Mutating a helical minibinder against a HicA family toxin

The starting design is an 85-residue minibinder that lays its fourth helix across the strands and a helix of a type II toxin-antitoxin HicA family toxin from Methanosarcinales. Every structure and binding outcome here comes from computation, not experiment.

Target: MRRKRTSFRSYKTREIESALVKKGFVEDRKRGHKHYIYYYNGKKMEISTIVSHGVKEYGRDLIMEMKRQLFLTRPQFDNLVQCPLTKEELREIYKKKGRLPTT

Starting design: MPSSAELSREIRRLVRRLARRAGMPEREIRELLEYLKIRFSRSQLARELRRLRRVQAKMSSYSSEYGKQMVWGAVMAGKQEARAQ

Modelled complex:
Amino acid sequence: MRRKRTSFRSYKTREIESALVKKGFVEDRKRGHKHYIYYYNGKKMEISTIVSHGVKEYGRDLIMEMKRQLFLTRPQFDNLVQCPLTKEELREIYKKKGRLPTT
Amino acid sequence: MPSSAELSREIRRLVRRLARRAGMPEREIRELLEYLKIRFSRSQLARELRRLRRVQAKMSSYSSEYGKQMVWGAVMAGKQEARAQ
């Protein structure tokens, strides 16, 4: 049986990217990097992150920076990537944080 | 006490230096700096400079690609914080 370390979990970049798209982010590919932008009701929100092409794995420092860009706590970020957090739950988190239009 | 203009200049200079050290090409550096062309309060600029100094202190421990991503992350965190106002 493998030992799990939820607070120190690293992720492959592809795991993160796949999770972001599943949860409502849209990839906007640029030269040298990718921009993942959250959409709500068909509109771009001021919630996004940048992923460089050459980074294969996210460790503690990169996770810390990405979760800050996304306005998430570390547990919320882990739940986003590891998939108990749904697209709808993420939307409610952002609404409660005042990041989405109330109407 | 540095002015907002002085802080902004220091931030842009530090971003360029860190990005170049990490091996980021000049076109990508220009794009990176575009994310700093928004209005920041003086306190936001001070926090951004502190964030970049932390990246600077760890830069030698990062691979080139990890370092590039840390610079991107610091700039994007500052942008997102400013937009939250």
């Amino acid at each position: 049986m493998r030992r799990k370390r939820t607070s120190f979990r690293s992720y492959k970049t592809r795991e993160i990217e796949s999770a972001l798209v599943k949860k409502g982010f849209v990839e906007d590919r640029k030269r040298g990097h990718k921009h993942y932008i959250y959409y709500y009701n068909g509109k771009k929100m001021e919630i996004s992150t940048i992923v460089s092409h050459g980074v294969k794995e996210y460790g503690r420092d990169l996770i810390m920076e990405m979760k800050r860009q996304l306005f998430l706590t570390r547990p919320q970020f882990d739940n986003l990537v590891q998939c108990p957090l749904t697209k709808e739950e993420l939307r409610e988190i952002y609404k409660k944080k005042g990041r989405l239009p109330t109407t | 006490m540095p002015s907002s203009a002085e802080l902004s200049r220091e931030i842009r200079r530090l971003v360029r230096r860190l990005a170049r050290r990490a091996g980021m090409p000049e076109r990508e550096i220009r794009e990176l700096l575009e994310y700093l062309k928004i209005r920041f309060s003086r306190s936001q600029l001070a926090r951004e400079l502190r964030r970049l100094r932390r990246v600077q202190a760890k830069m030698s421990s990062y691979s080139s690609e990890y370092g590039k991503q840390m610079v991107w992350g610091a700039v994007m965190a500052g942008k997102q914080e400013a937009r939250a106002q």

Binder Q69 hydrogen bonds to target I50, S52 and Y58, while binder M70, W72, M76 and Q80 continue the contact face along the helix. Both chains have an E65 and a Q69, so watch the labels. Mutations are always in the binder, and each round starts from the incumbent, the best design so far.

Round 1 pairs R27→K with Q69→K, and the variant is predicted to be a far worse binder than the start. Binder R27 sat against the like-charged target R31, and binder Q69 had its hydrogen bond network. The mutant cannot be placed reliably on the target, so contacts cannot say which change is responsible.

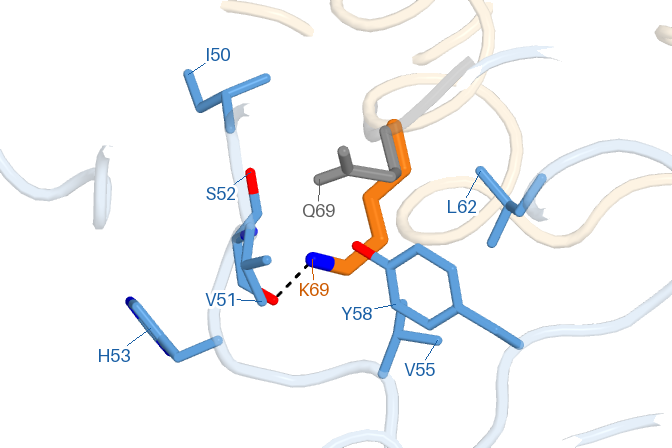
Q69→K near target I50, S52 and Y58, with the old side chain gray, the new one orange and target residues blue. Only one of the repeated predictions is pictured each time, with dashes for its possible hydrogen bonds; some don't hold up in repeat predictions, and the text doesn't count them.

Round 2 looks at M76→Y. Predicted call: greatly enhanced binding. Methionine rested on target I50 and Q69. Tyrosine keeps both, reaches target S48 and T49, and hydrogen bonds to S48. A ring with a polar tip plausibly suits this partly polar strand, even though binder K79 loses its salt bridge to target E46. This becomes the incumbent.

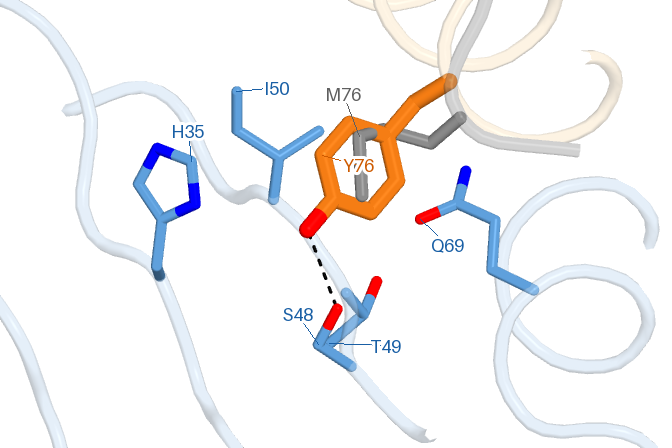
M76→Y with target H35, S48, T49, I50 and Q69.

In round 3, calculations indicate that Q80→T strongly disfavors complex formation. Glutamine hydrogen bonded to the backbone of target S48 and Q69, whereas threonine only leans on target F71. It is probably too short to span the site.

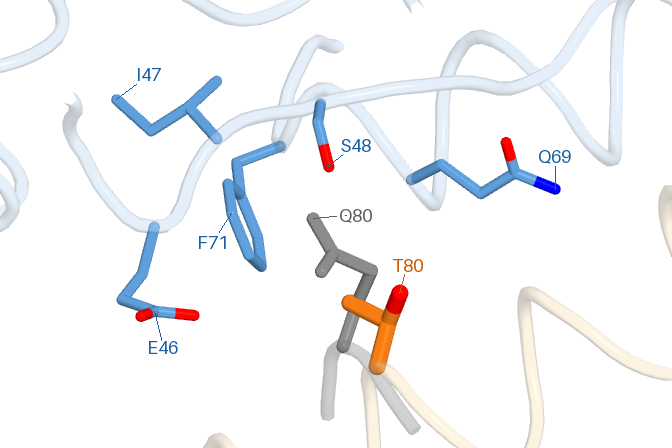
Q80→T with target S48, Q69 and F71.

In round 4, E81→D makes the binder less sticky in the model. Glutamate formed a salt bridge with target R68. Aspartate has the same charge but makes no lasting contact, presumably because it is one carbon shorter.

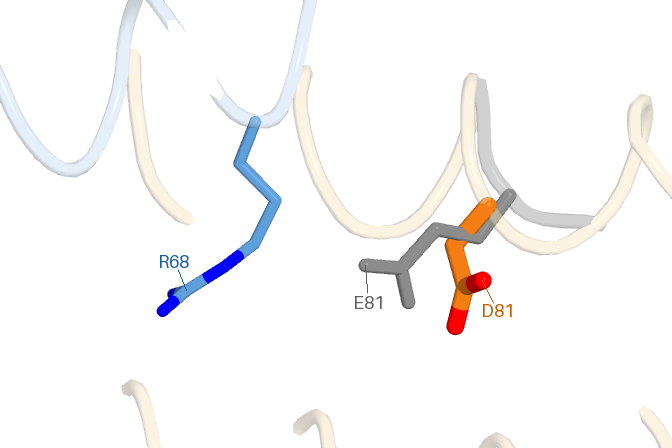
E81→D with target R68.

Round 5 combines G73→A and Q80→M, giving a far better predicted binder. Alanine keeps the backbone hydrogen bond to target Q69 and adds a methyl against target E65; it also generally stabilizes helices better than glycine. Methionine trades glutamine's hydrogen bonds for packing against target I47, Q69 and F71. This round alone cannot divide the credit, and both mutations carry forward.

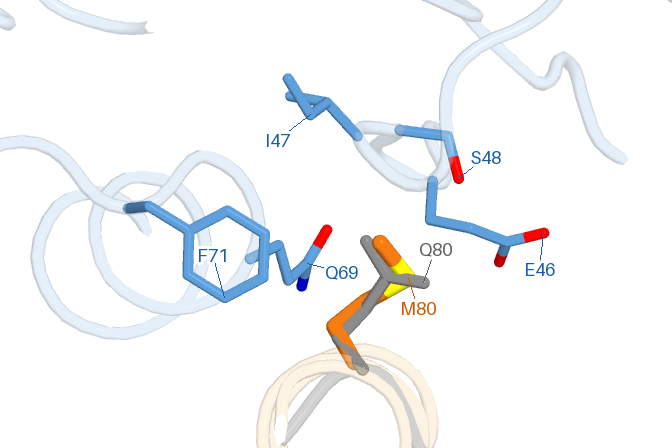
Q80→M with target I47, S48, Q69 and F71.

Round 6 tries A77→M, and the prediction is sharply reduced binding. Alanine lay against target R68. Methionine also touches target Q69, but binder E48 and R51 lose their contacts with R68. The extra bulk seems to disturb a close fit.

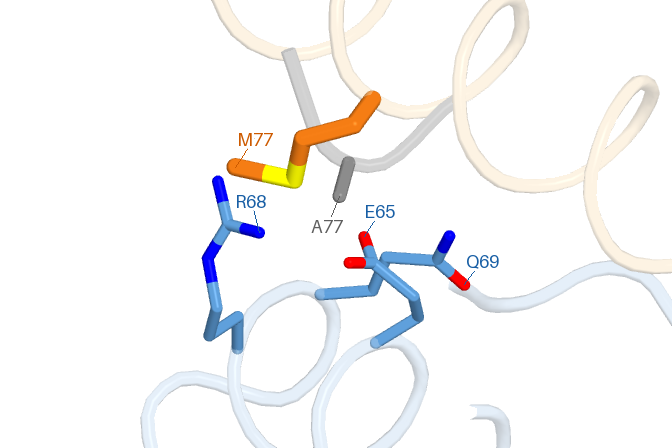
A77→M with target E65, R68 and Q69.

In round 7, E48→M with E65→Q is calculated to disfavor the complex heavily. Binder position 48 gives up its salt bridge to target R68 and finds no stable partner, while the new glutamine settles against target G54, which glutamate only grazed. The lost charge pair is a plausible cause, but neither mutation is tested alone.

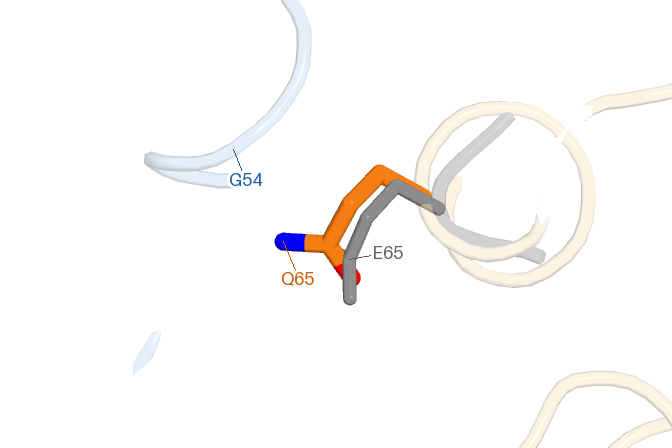
Binder E65→Q with target G54.

In round 8, Y76→Q leaves the modelled binder much less sticky. Glutamine still hydrogen bonds to target S48 and touches target I50 and Q69, but lacks the ring's contacts with target H35 and T49. The salt bridge from binder E48 to target R68 also goes, so the cost may not be purely local.

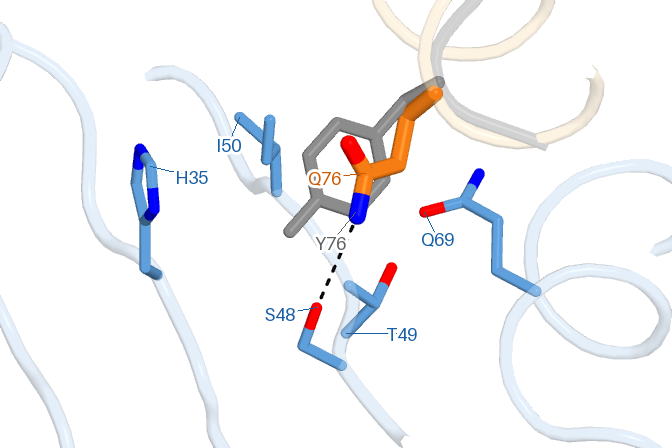
Y76→Q with target H35, S48, T49 and I50.

Round 9 makes A74→V, which is predicted to bind better than the incumbent. Alanine only brushed target E65 and R68, while valine sits properly against that E65, likely filling a small gap. V74 joins A73, Y76 and M80 in the incumbent.

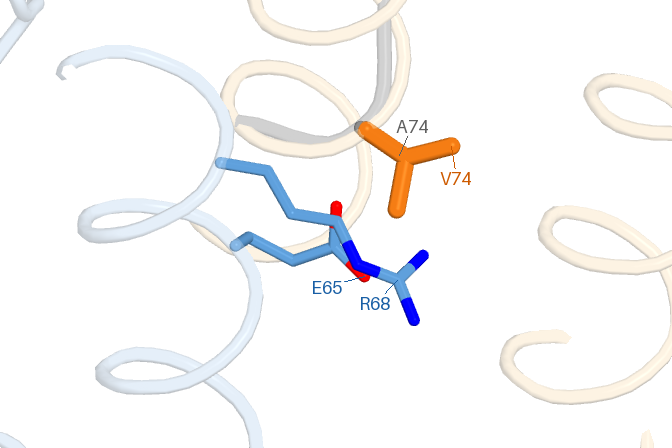
A74→V with target E65 and R68.

Round 10 looks at W72→R. Predicted call: essentially no change in binding. Tryptophan hydrogen bonded to target H33 and covered both H33 and I50. Arginine retains only the H33 packing, which suggests the indole is dispensable. Ties like this leave the incumbent in place.

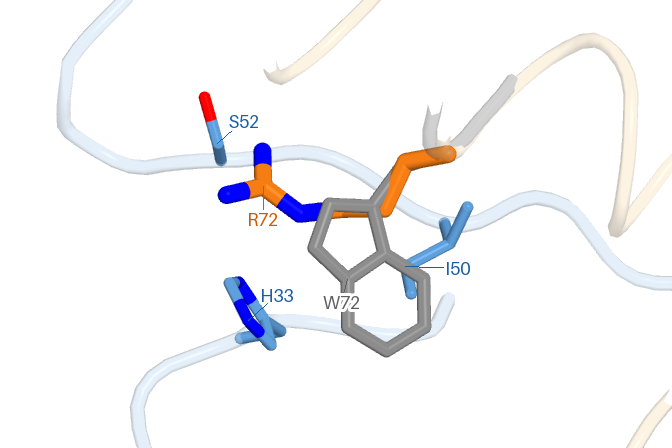
W72→R with target H33, I50 and S52.

In round 11, calculations find M80→Q about neutral for complex formation. Glutamine drops target I47 but recovers the hydrogen bonds to the backbone of target S48 and Q69. Either long side chain seems to serve, which points to G73→A as the likelier source of the gain in round 5, although the background now includes V74.

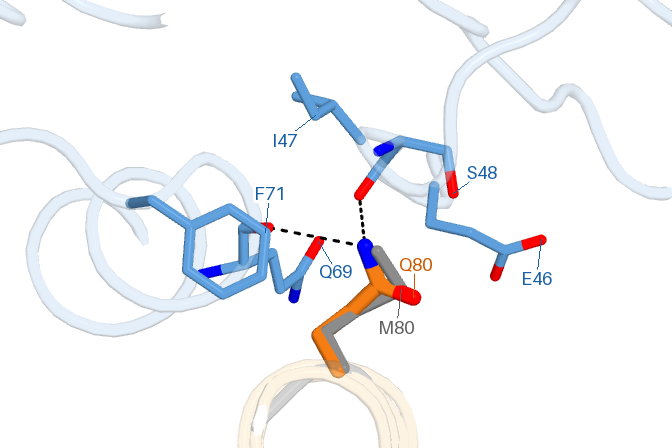
M80→Q with target I47, S48, Q69 and F71.

In round 12, Q69→I lowers the binder's predicted stickiness. Isoleucine preserves the packing with target S52, V55 and L62, but cannot make glutamine's hydrogen bonds to target I50, S52 and Y58. Nearby, binder Y66 loses its hold on target V55 and G59, so the branched shape may be unsettling its neighbor.

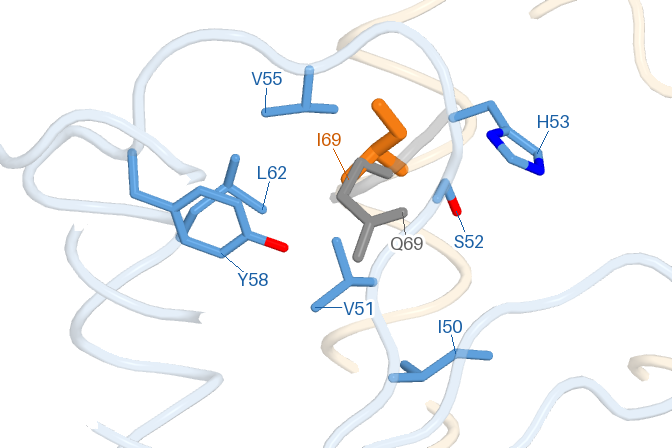
Binder Q69→I with target I50, S52, V55, Y58 and L62.

Round 13 tests A73→M, a far worse binder than the incumbent by prediction. Methionine adds packing with target M66 and Q69 to alanine's contact with target E65, but binder M80 comes away from target I47 and F71. A large residue here probably props the helix off the surface.

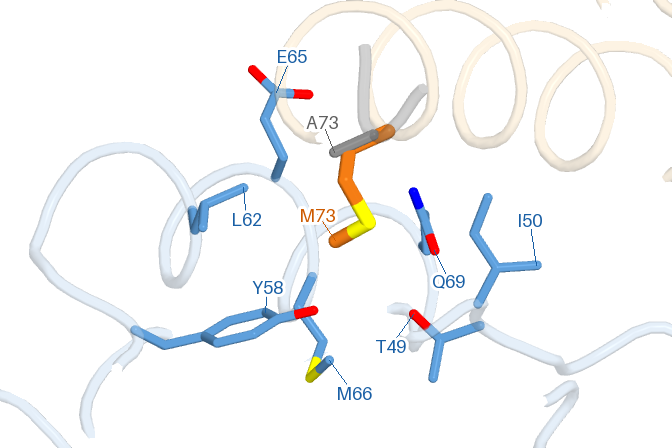
A73→M with target E65, M66 and Q69.

Round 14 tries K58→L, with little predicted effect on binding. Lysine's salt bridge to target D61 gives way to a glancing contact. That pair apparently contributes little, as is common for salt bridges exposed to water.

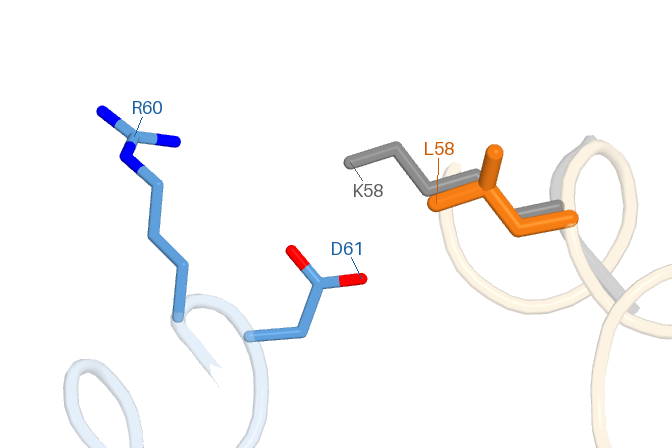
K58→L with target R60 and D61.

In round 15, A73→Q plus A77→N is computed to work strongly against the complex. Where the alanines rested on target E65 and R68, glutamine now hydrogen bonds to target T49 and Q69, and asparagine to target E65. Yet binder M80 again loses target I47 and F71. The blame cannot be split, but crowding would fit the methionine results at both positions.

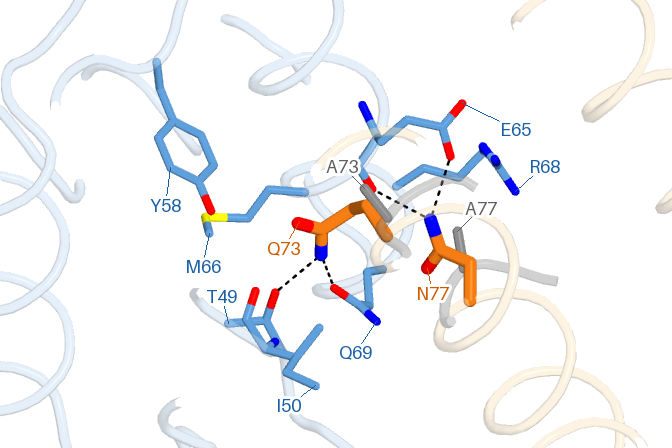
A73→Q and A77→N with target T49, E65, R68 and Q69.

In round 16, Q69→M leaves the binder about as sticky in the model. Methionine forfeits glutamine's hydrogen bonds but lies against target I50, V51, S52, V55 and L62, and binder Y66 keeps its contacts. Packing can apparently stand in for the polar network, so isoleucine's problem was more likely shape.

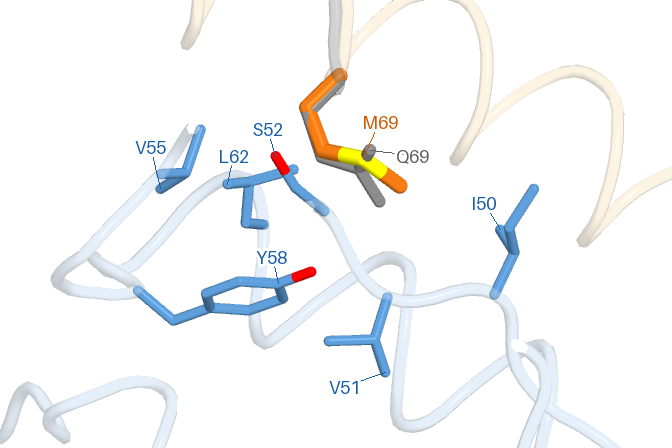
Binder Q69→M with target I50, V51, S52, V55 and L62.

Round 17 pairs Q69→L with M80→Q, and the variant is predicted to bind about as well as the incumbent. Leucine replaces hydrogen bonding with a fit against target S52, V55, Y58 and L62, while binder Q80 behaves as in round 11. Leucine branches farther from the backbone than isoleucine, which may explain why it is tolerated.

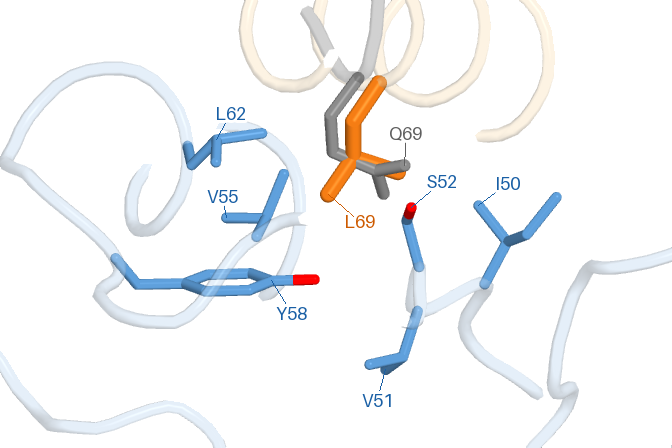
Binder Q69→L with target S52, V55, Y58 and L62.

Round 18 revisits Y76→Q, now alongside V74. Predicted call: about the same binding. Glutamine again gives up target H35 and T49, but now hydrogen bonds to both the backbone and side chain of target S48, and binder Y35 picks up target H35. That compensation may account for the contrast with round 8, though the contacts do not show how V74 would cause it.

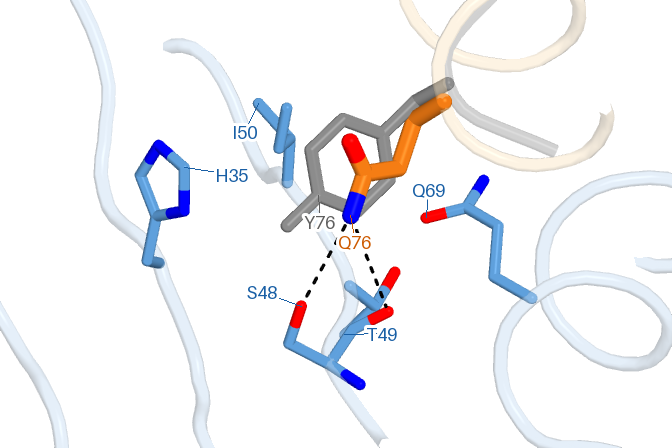
Y76→Q with target H35, S48, T49, I50 and Q69.

In round 19, W72→S with E81→T makes the modelled binder neither noticeably more nor less sticky. Serine loses target H33 and only skims target I50. Binder position 81 hardly reaches target R68 and F71 before or after, so unlike in round 4 there is no salt bridge to lose.

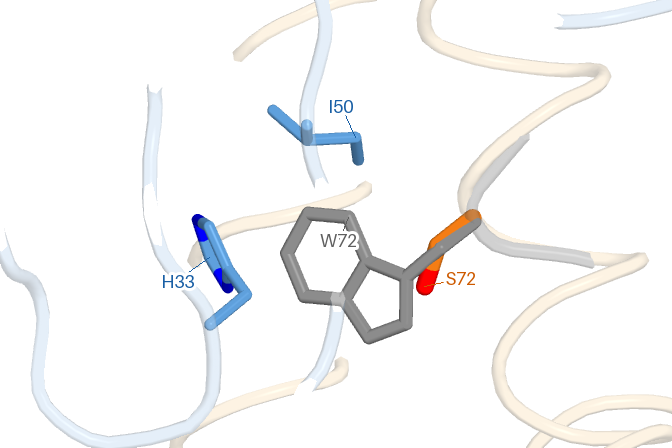
W72→S with target H33 and I50.

The best design overall is the incumbent from round 9. It carries G73→A, A74→V, M76→Y and Q80→M, has a confidently modelled interface, and is predicted to bind far better than the start.

Final design: MPSSAELSREIRRLVRRLARRAGMPEREIRELLEYLKIRFSRSQLARELRRLRRVQAKMSSYSSEYGKQMVWAVVYAGKMEARAQ

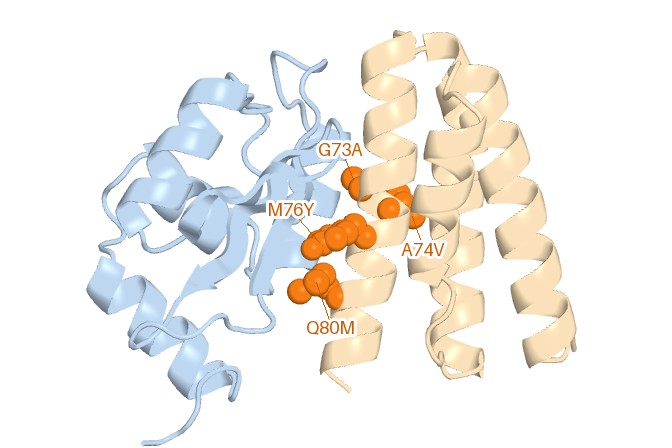
The final complex, with the target pale blue, the binder pale orange and side chains that differ from the start as orange spheres.

For this target, the predictions favor a closely seated helix, with binder positions 69, 73, 74, 76, 77 and 80 carrying the interface. They prefer alanine at 73 and 77 and valine at 74, facing target E65, R68 and Q69. Tyrosine is the safest choice at 76, along the target strand at S48 to I50, since glutamine matches it in only one of two backgrounds. Binder position 80 wants the reach of methionine or glutamine, and 69 accepts glutamine, methionine or leucine. Binder 58 and 72 look forgiving.

The predictions argue against larger residues at binder 73 and 77, even when they add contacts, and against branching next to the backbone at 69 and 80. Lysine at 69 is suspect, though tested only in a pair. Variants that lose a salt bridge to target R68 also fare poorly in the models, so an acidic side chain that reaches it is worth keeping.